Mutating a minibinder against the tail tube terminator protein

The target was the tail tube terminator protein.

Target sequence: MSRRTSIVKALIQRIGEELDGSQPDKYYTNIYGNVSYKTFKFEEIQEFPYIGVMAGSESYQYQASRQKWNFLGVSIFLYDQDEDDVQLKLEYLIEDIKTIIDSEYEITYTVTKPDGSELIAKTTEMDMISTDTDEGIFKPFGFAEVQITIRYAADRRIYD

Starting binder sequence: MEEILKRIEEIARRSGDRKLRFAAKFLRIFSGDVSEEIFERNYKGTKRPDGTTLEELLDRDKPDNPEYVRRLIELIAALVVAIFIAILEKRQ

Structure prediction before any mutation:
Amino acid sequence: MSRRTSIVKALIQRIGEELDGSQPDKYYTNIYGNVSYKTFKFEEIQEFPYIGVMAGSESYQYQASRQKWNFLGVSIFLYDQDEDDVQLKLEYLIEDIKTIIDSEYEITYTVTKPDGSELIAKTTEMDMISTDTDEGIFKPFGFAEVQITIRYAADRRIYD
Amino acid sequence: MEEILKRIEEIARRSGDRKLRFAAKFLRIFSGDVSEEIFERNYKGTKRPDGTTLEELLDRDKPDNPEYVRRLIELIAALVVAIFIAILEKRQ
Repeated sequence: MSRRTSIVKALIQRIGEELDGSQPDKYYTNIYGNVSYKTFKFEEIQEFPYIGVMAGSESYQYQASRQKWNFLGVSIFLYDQDEDDVQLKLEYLIEDIKTIIDSEYEITYTVTKPDGSELIAKTTEMDMISTDTDEGIFKPFGFAEVQITIRYAADRRIYD
Repeated sequence: MEEILKRIEEIARRSGDRKLRFAAKFLRIFSGDVSEEIFERNYKGTKRPDGTTLEELLDRDKPDNPEYVRRLIELIAALVVAIFIAILEKRQ
């Protein structure tokens, strides 16, 4: 599994575990496991609310050594439906995502090399970049996007 | 469908309007989950109560006019919702 995929899947697991209704003093929303890797297919959507997580653009900063910082852009798409107050429900979901991202910047992820061996690593930074909401134009649906950046370090690939 | 999406995105970008850009973004996202036939049908069926079609409004291409932008937001949002409903109906 690639670094980017492993990081996103670990974030998905964290979101699902945190928003399971077991922490009502910390979170507003139970999403009942309705979070997945967004693949542009919505067959996995069983009910609302739903969260789709997608890896996006990545940028790089080369360090003086053989190390490279990777800044992975991740979009967290939020989908909800309510005939009366979808915008209020969406704002609670946004608050919960902010709490998750701010609470822990480290994501443990696994690299599977071509020879099948595994390396376990941790991300080094997770920053919120922006939140965009629909301002009610899609009623009774609500759509939002939370953009984050996840930094992870990796060496320049040198074979031999 | 790609030509229509690019055209909407270009007009939205030139307008600088946040709502229009957001609607265009979600139009592209949801359009990736439907066939070109479903997209074209909903696109052609999208019009104002006075009969002005989305295609006619796009042809006017006045992104710096606030009334044009407001009308375009209404039609693009309607198209987004129609496509999203089509996606939800497919999974049933």

All structures and binding outcomes described here were predicted by computation, and none was measured.

The first variant, Lys25Val, ranked lower than the starting design, which served as the initial baseline. Lys25, on the binder's second helix, had formed a salt bridge with the target's Glu145. Valine is short and uncharged and made no lasting contact, so the lost charge pair was the likely cost.

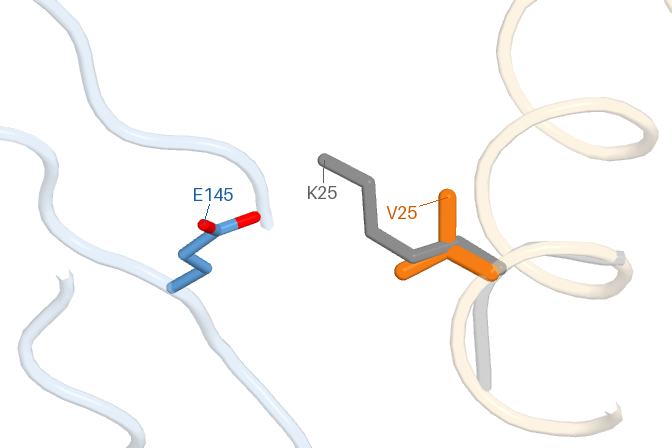
Lys25Val beside the target's Glu145, with the old side chain in gray, the new one in orange and target residues in blue. These views use one predicted model apiece and draw its polar contacts as dashes; the text counts only contacts that most of the models share.

Phe30Leu and Gly32Glu, both in the second helix, together ranked higher and became the baseline. Leucine kept the phenylalanine's contacts with the target's Phe42 and Phe143 but not Tyr79, while position 32 stayed off the target. Elsewhere, the binder's Val80 reached Phe143 and its Asp33 lost a hydrogen bond to the Phe42 backbone. A smaller side chain may have fitted better among these rings, though neither mutation was tested alone.

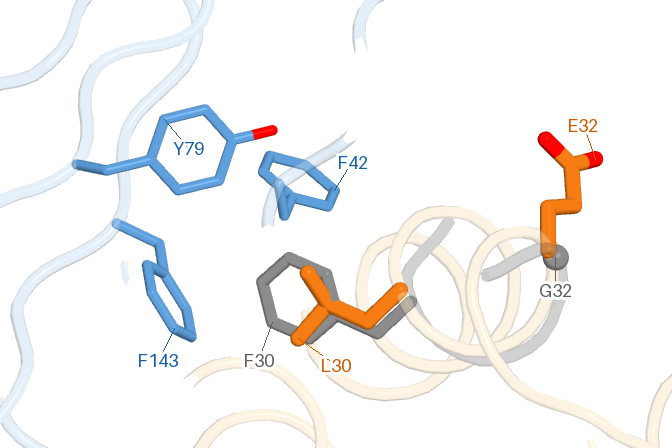
Phe30Leu and Gly32Glu, with the target's Phe42, Tyr79 and Phe143.

Leu30Ile ranked far lower than the new baseline. Isoleucine still touched the target's Phe42 but missed Phe143, and the binder's Ala23 and Val80 lost Phe138 and Phe143, respectively. Gains around the target's Lys41 and Phe42 did not compensate. Isoleucine is the same size as leucine but branches closer to the backbone, which suggested that shape mattered here.

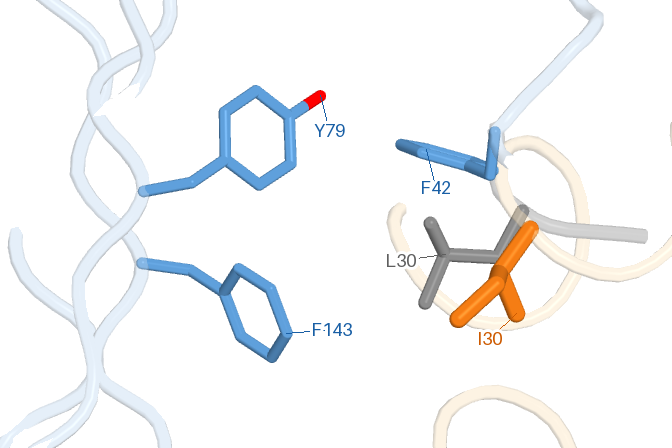
Leu30Ile, with the target's Phe42, Tyr79 and Phe143.

Arg91Leu, at the end of the fifth helix, was predicted to be harmless, ranking about level, and was not kept. Arginine had lain against the target's Glu43 and Ile45 and hydrogen-bonded to the Ile45 backbone. Leucine gave up that bond but touched both residues and added Phe42, apparently an even trade.

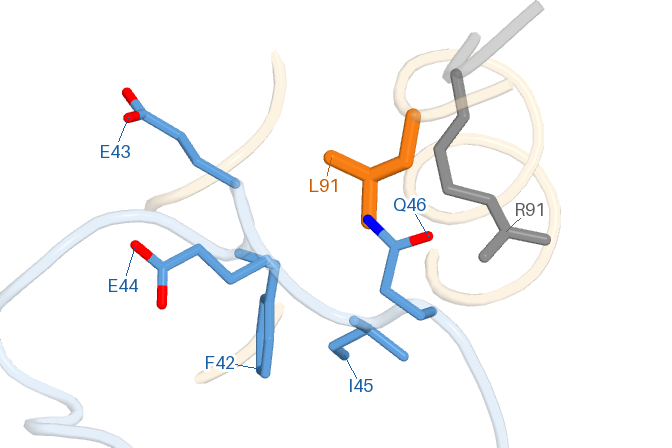
Arg91Leu, with target residues Phe42 through Gln46.

Lys25Tyr was predicted to be harmful. Tyrosine rested against the target's Glu145 and hydrogen-bonded to it, but a neutral hydroxyl cannot form a salt bridge. Nearby hydrophobic contacts also shifted, with the binder's Leu30 and Val80 both leaving the target's Phe143. As with valine, removing the positive charge seemed costly.

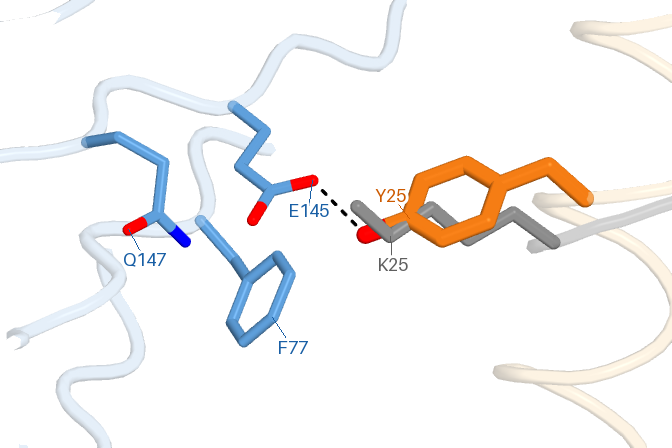
Lys25Tyr, with the target's Phe77, Glu145 and Gln147.

The pair Leu30Ser and Asp33Val also ranked lower. Small, polar serine lost the leucine's contacts with the target's Phe42 and Phe143, and valine touched Phe40 where aspartate had touched Phe42. Both positions thus let go of the same aromatic ring, a plausible cause that could not be divided between them.

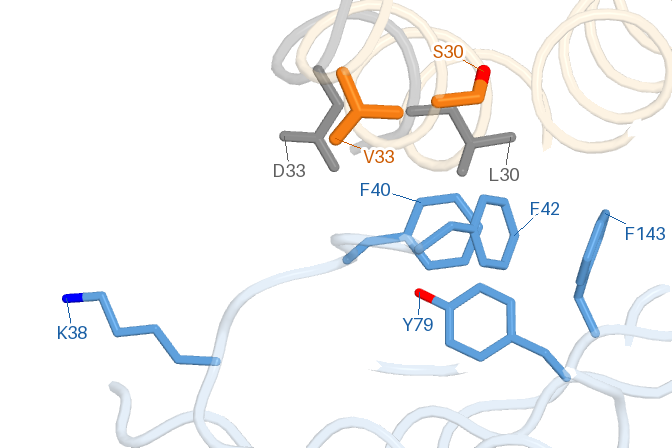
Leu30Ser and Asp33Val, with the target's Lys38, Phe40, Phe42, Tyr79 and Phe143.

With Ala23Met and Ile87Val, the design ranked far lower. In the baseline, Ala23 in the second helix sat against the target's Phe138, and Ile87 in the fifth against Phe42. The variant could not be placed on the target reliably, so its contacts were unknown. Methionine may have been too large for a space that suited alanine.

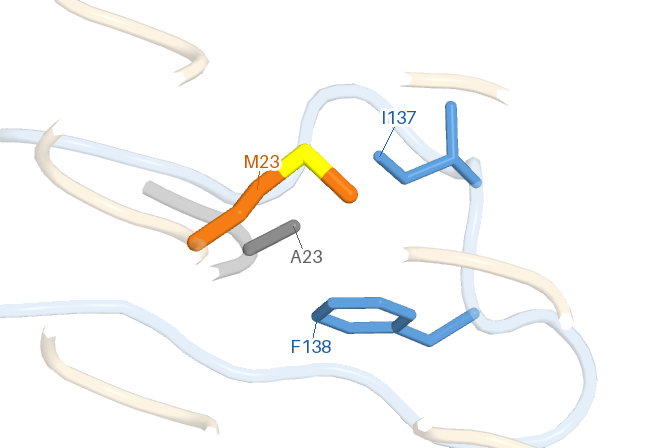
Ala23Met, with the target's Ile137 and Phe138.

Lys19Leu was predicted to be helpful and was carried forward. This second-helix lysine had formed a salt bridge with the target's Glu135. Leucine instead lay along the loop at Asp134, Glu135 and Ile137, and the binder's Phe22 gained a contact with Ala144. Covering the loop, especially its hydrophobic isoleucine, appeared to be worth more than the charge pair, perhaps because the binder's Arg18 already paired with Glu135.

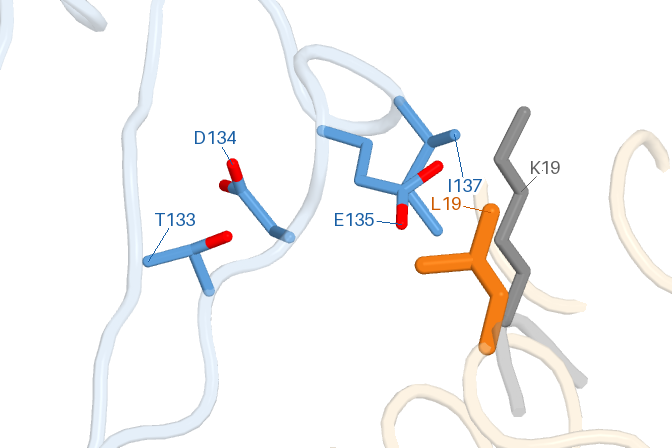
Lys19Leu, with the target's Thr133, Asp134, Glu135 and Ile137.

Thr46Val combined with Phe84Met ranked lower. Position 46, in a binder loop, was away from the target with either side chain. In the fifth helix, Met84 touched the same target rings as the phenylalanine had: Phe48, Phe141 and Phe143. The contacts did not explain the drop.

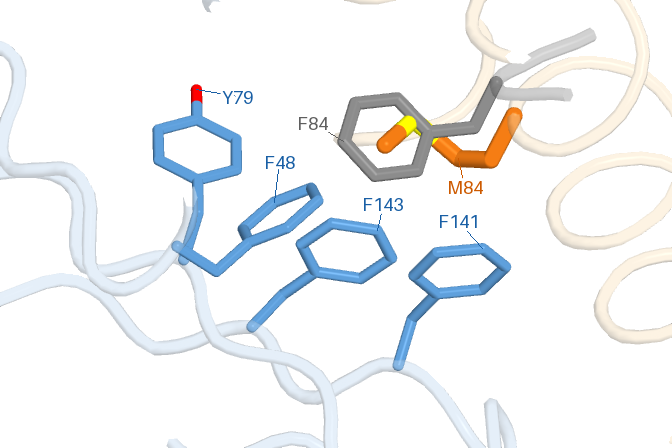
Phe84Met, with the target's Phe48, Tyr79, Phe141 and Phe143.

A variant carrying Phe26Met, Ile29Glu, Asp33Asn and Phe84Met ranked higher, and all four mutations entered the baseline. In the second helix, Met26 gave up the target's Phe77 and Tyr79, kept Phe143 and gained Phe138. Glu29 left Phe77 but stayed against Phe42, adding a salt bridge to Lys38 and a hydrogen bond to Tyr79. Asn33 kept the aspartate's contact with Phe42 and hydrogen-bonded to the backbone of Phe40 and Phe42, which suits an amide able to both donate and accept. Met84 exchanged Phe143 for Phe42, and the binder's Leu30 and Val80 also left Phe143.

The new polar bonds and flexible methionines probably complemented this mixed polar and aromatic surface. Since Phe84Met had also appeared in a lower-ranking variant, its own contribution remained uncertain.

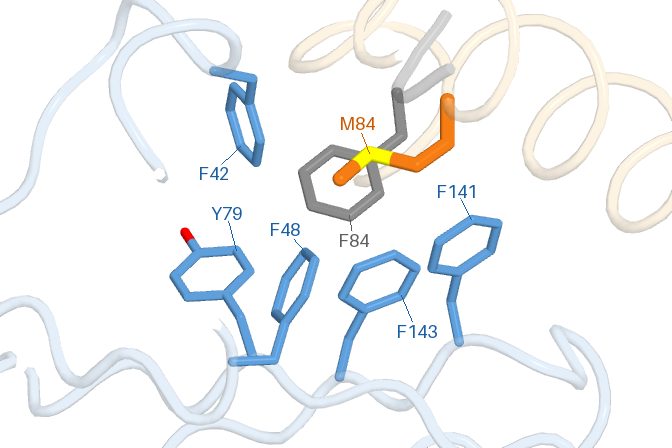
Phe84Met, with the target's Phe42, Phe48, Tyr79, Phe141 and Phe143.

Lys25Arg with Ile87Gln was predicted to be harmful. Arginine preserved the salt bridge to the target's Glu145, but glutamine only grazed Phe42 and Glu43, where isoleucine had been in firm contact. The binder's Asn33 also lost Phe42, and its Glu29 lost the bond to Tyr79. This pointed toward the polar residue at 87, without clearing the arginine.

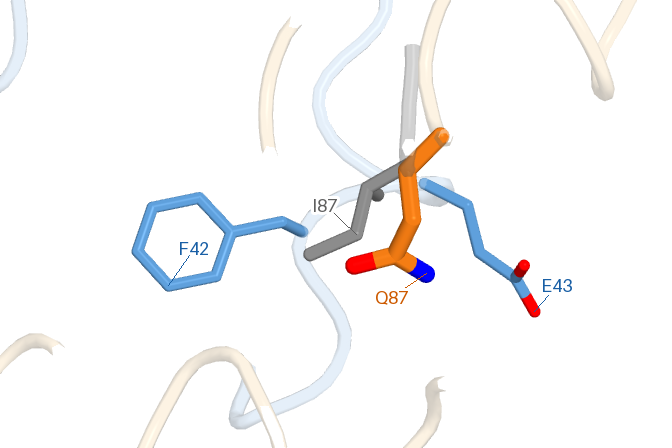
Ile87Gln, with the target's Phe42 and Glu43.

Leu88Phe left the ranking about unchanged, so leucine stayed. The larger fifth-helix side chain kept the target's Phe141 and added Phe48. However, the binder's Met84 traded Phe48 for Phe143, and its Glu29 lost the hydrogen bond to Tyr79. The extra bulk seemed to redistribute contacts without a net benefit.

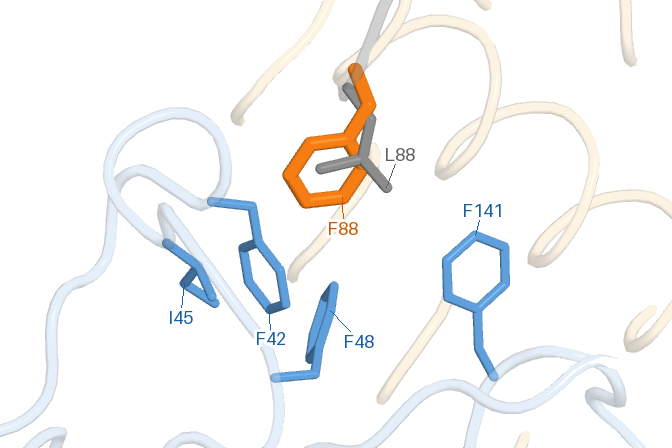
Leu88Phe, with the target's Phe42, Ile45, Phe48 and Phe141.

Leu19Ser ranked below the baseline. Serine hydrogen-bonded to the target's Glu135 but lost the leucine's broad contact with Asp134, Glu135 and Ile137. Both lysine and serine had now offered Glu135 a polar partner and ranked beneath leucine, supporting the view that hydrophobic coverage mattered more here.

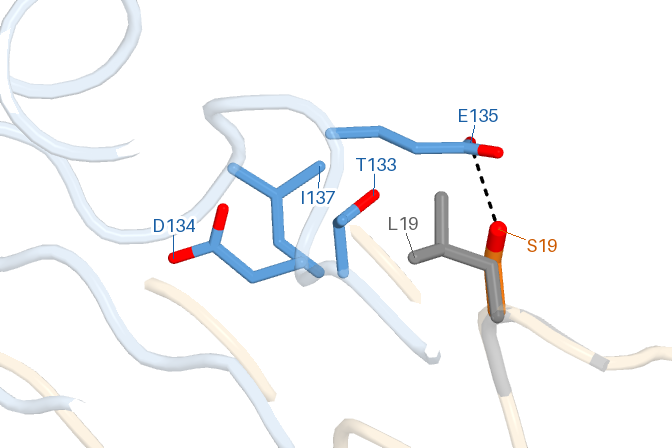
Leu19Ser, with the target's Thr133, Asp134, Glu135 and Ile137.

Together, Arg18Asn and Glu29Leu were predicted to be harmful. Arg18, in the second helix, had formed salt bridges with the target's Asp132 and Glu135 and a hydrogen bond to the Thr133 backbone, all of which the shorter, neutral asparagine lost. Leu29 touched Phe77 in place of the glutamate's Lys38, Phe42 and Tyr79. Hydrophobic contacts gained elsewhere apparently could not replace the polar ones, though either mutation might have driven the loss.

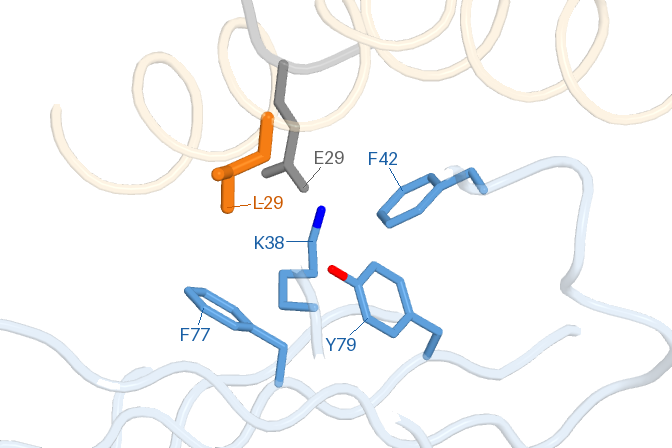
Glu29Leu, with the target's Lys38, Phe42, Phe77 and Tyr79.

The combination of Arg18Asp, Phe22Tyr, Asn33Tyr and Arg91Ala ranked far lower. Asp18 lost the arginine's contacts and put a negative charge near the target's acidic Asp132 and Glu135. Tyr22, in the second helix, stayed against Asp132, Thr133, Asp134 and Phe138, but swapped its snug contact with Phe143 for hydrogen bonds to the backbone of Phe143 and Ala144. Tyr33 touched Phe40 without the asparagine's backbone bonds, and Ala91 lost the bond to Ile45. Charge reversal was a reasonable suspect, but no single cause could be isolated.

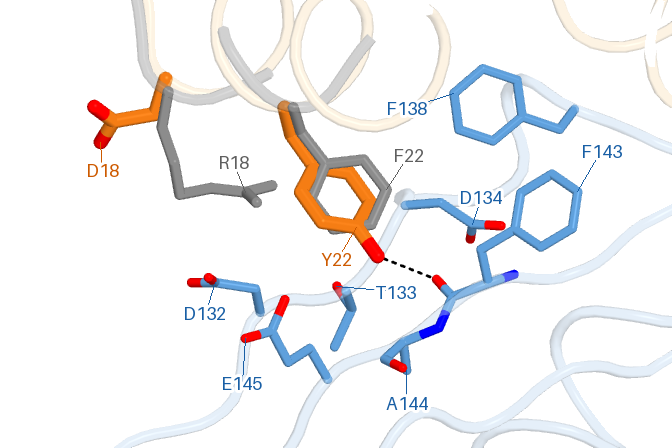
Phe22Tyr and Arg18Asp, with the target's Asp132, Thr133, Asp134, Phe138, Phe143, Ala144 and Glu145.

Met26Phe, which restored the starting residue, ranked far lower. Phenylalanine kept the target's Phe143 but touched Tyr79 instead of Phe138. That exchange was small for so large a drop, and the rigid ring may have fitted less well than a flexible chain. This single mutation showed that methionine mattered to the prediction in the current baseline.

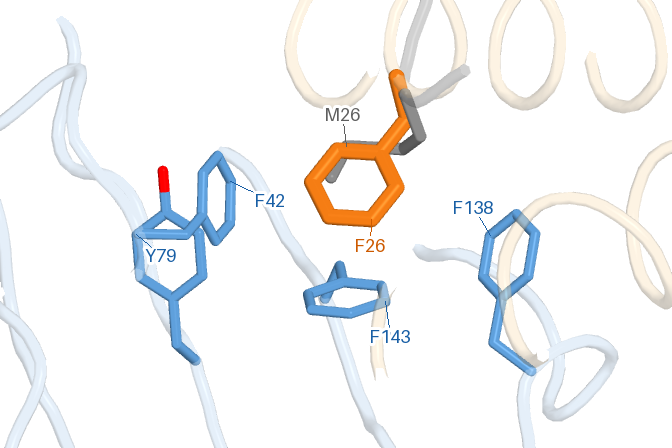
Met26Phe, with the target's Phe42, Tyr79, Phe138 and Phe143.

Glu29Asp with Ala77Tyr was predicted to be very harmful. No trustworthy model of the complex emerged, so any explanation was tentative. Aspartate keeps the charge but might have been too short to reach the target's Lys38 and Tyr79. Ala77, in the fifth helix, had sat against the target's Ile137 and Phe138, where a tyrosine could have clashed.

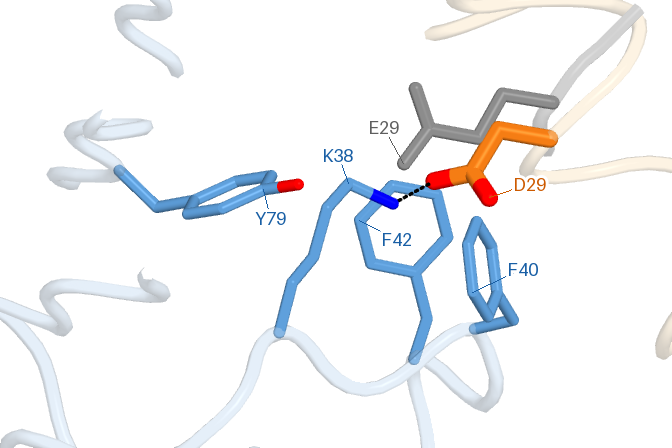
Glu29Asp, with the target's Lys38, Phe40, Phe42 and Tyr79.

Val80Thr and Ile87Val, both in the fifth helix, ranked lower as a pair. Threonine still touched the target's Phe138 but brought a hydroxyl to a hydrophobic contact. The shorter Val87 kept Glu43 and lost Phe42, while the binder's Asn33 also lost Phe42 and its Ala23 lost Phe138. As with glutamine at 87, the contacts around Phe42 thinned, although threonine may have shared the blame.

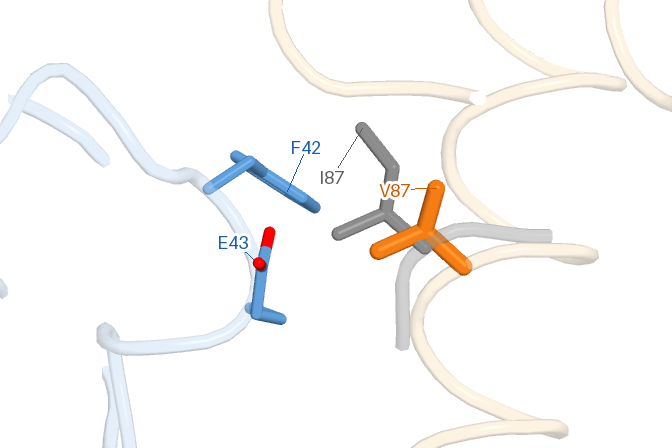
Ile87Val, with the target's Phe42 and Glu43.

The best design was therefore the baseline carrying Lys19Leu, Phe26Met, Ile29Glu, Phe30Leu, Gly32Glu, Asp33Asn and Phe84Met. It ranked far higher than the starting design, and its interface was predicted with confidence.

Final binder sequence: MEEILKRIEEIARRSGDRLLRFAAKMLRELSENVSEEIFERNYKGTKRPDGTTLEELLDRDKPDNPEYVRRLIELIAALVVAIMIAILEKRQ

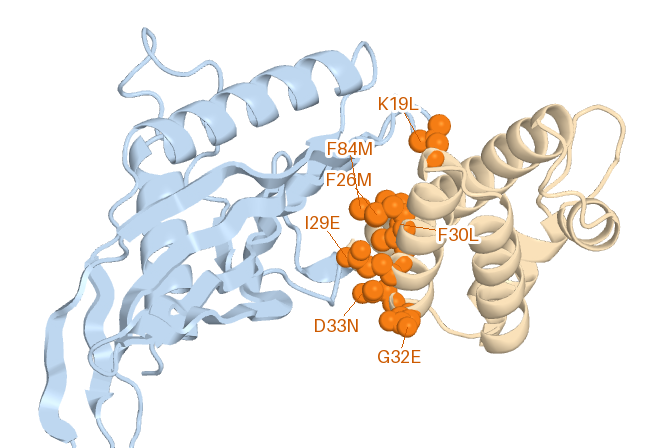
The whole final complex, with the target in pale blue, the binder in pale orange and the side chains that differ from the start as orange spheres.

Overall, the predictions favored a binder whose second and fifth helices covered the target's Phe42, Phe48, Ile137, Phe138, Phe141 and Phe143 with well-fitted hydrophobic side chains. The clearest preferences were leucine at binder position 19, flexible methionine over phenylalanine at 26, and leucine over isoleucine at 30. Phe22, Ile73, Val80, Val81, Met84, Ile85, Ile87 and Leu88 completed this surface, along with small alanines at 23 and 77. Some of these were never varied, and others changed only alongside other mutations.

Around that surface, the favored design offered specific polar partners: Arg18 for the target's Asp132 and Glu135, Lys25 for Glu145, Glu29 for Lys38 and Tyr79, and Asn33 for the backbone of Phe40 and Phe42. Only the lysine was tested alone. Position 88 also accepted phenylalanine and position 91 leucine, with no predicted gain.

The predictions argued against neutral residues at 25, serine at 19, isoleucine at 30 and phenylalanine at 26. Less directly, from combined mutations, they disfavored removing the positive charge at 18, enlarging 23 or 77, shortening or neutralizing Glu29, and placing smaller or polar residues at 30 or 87.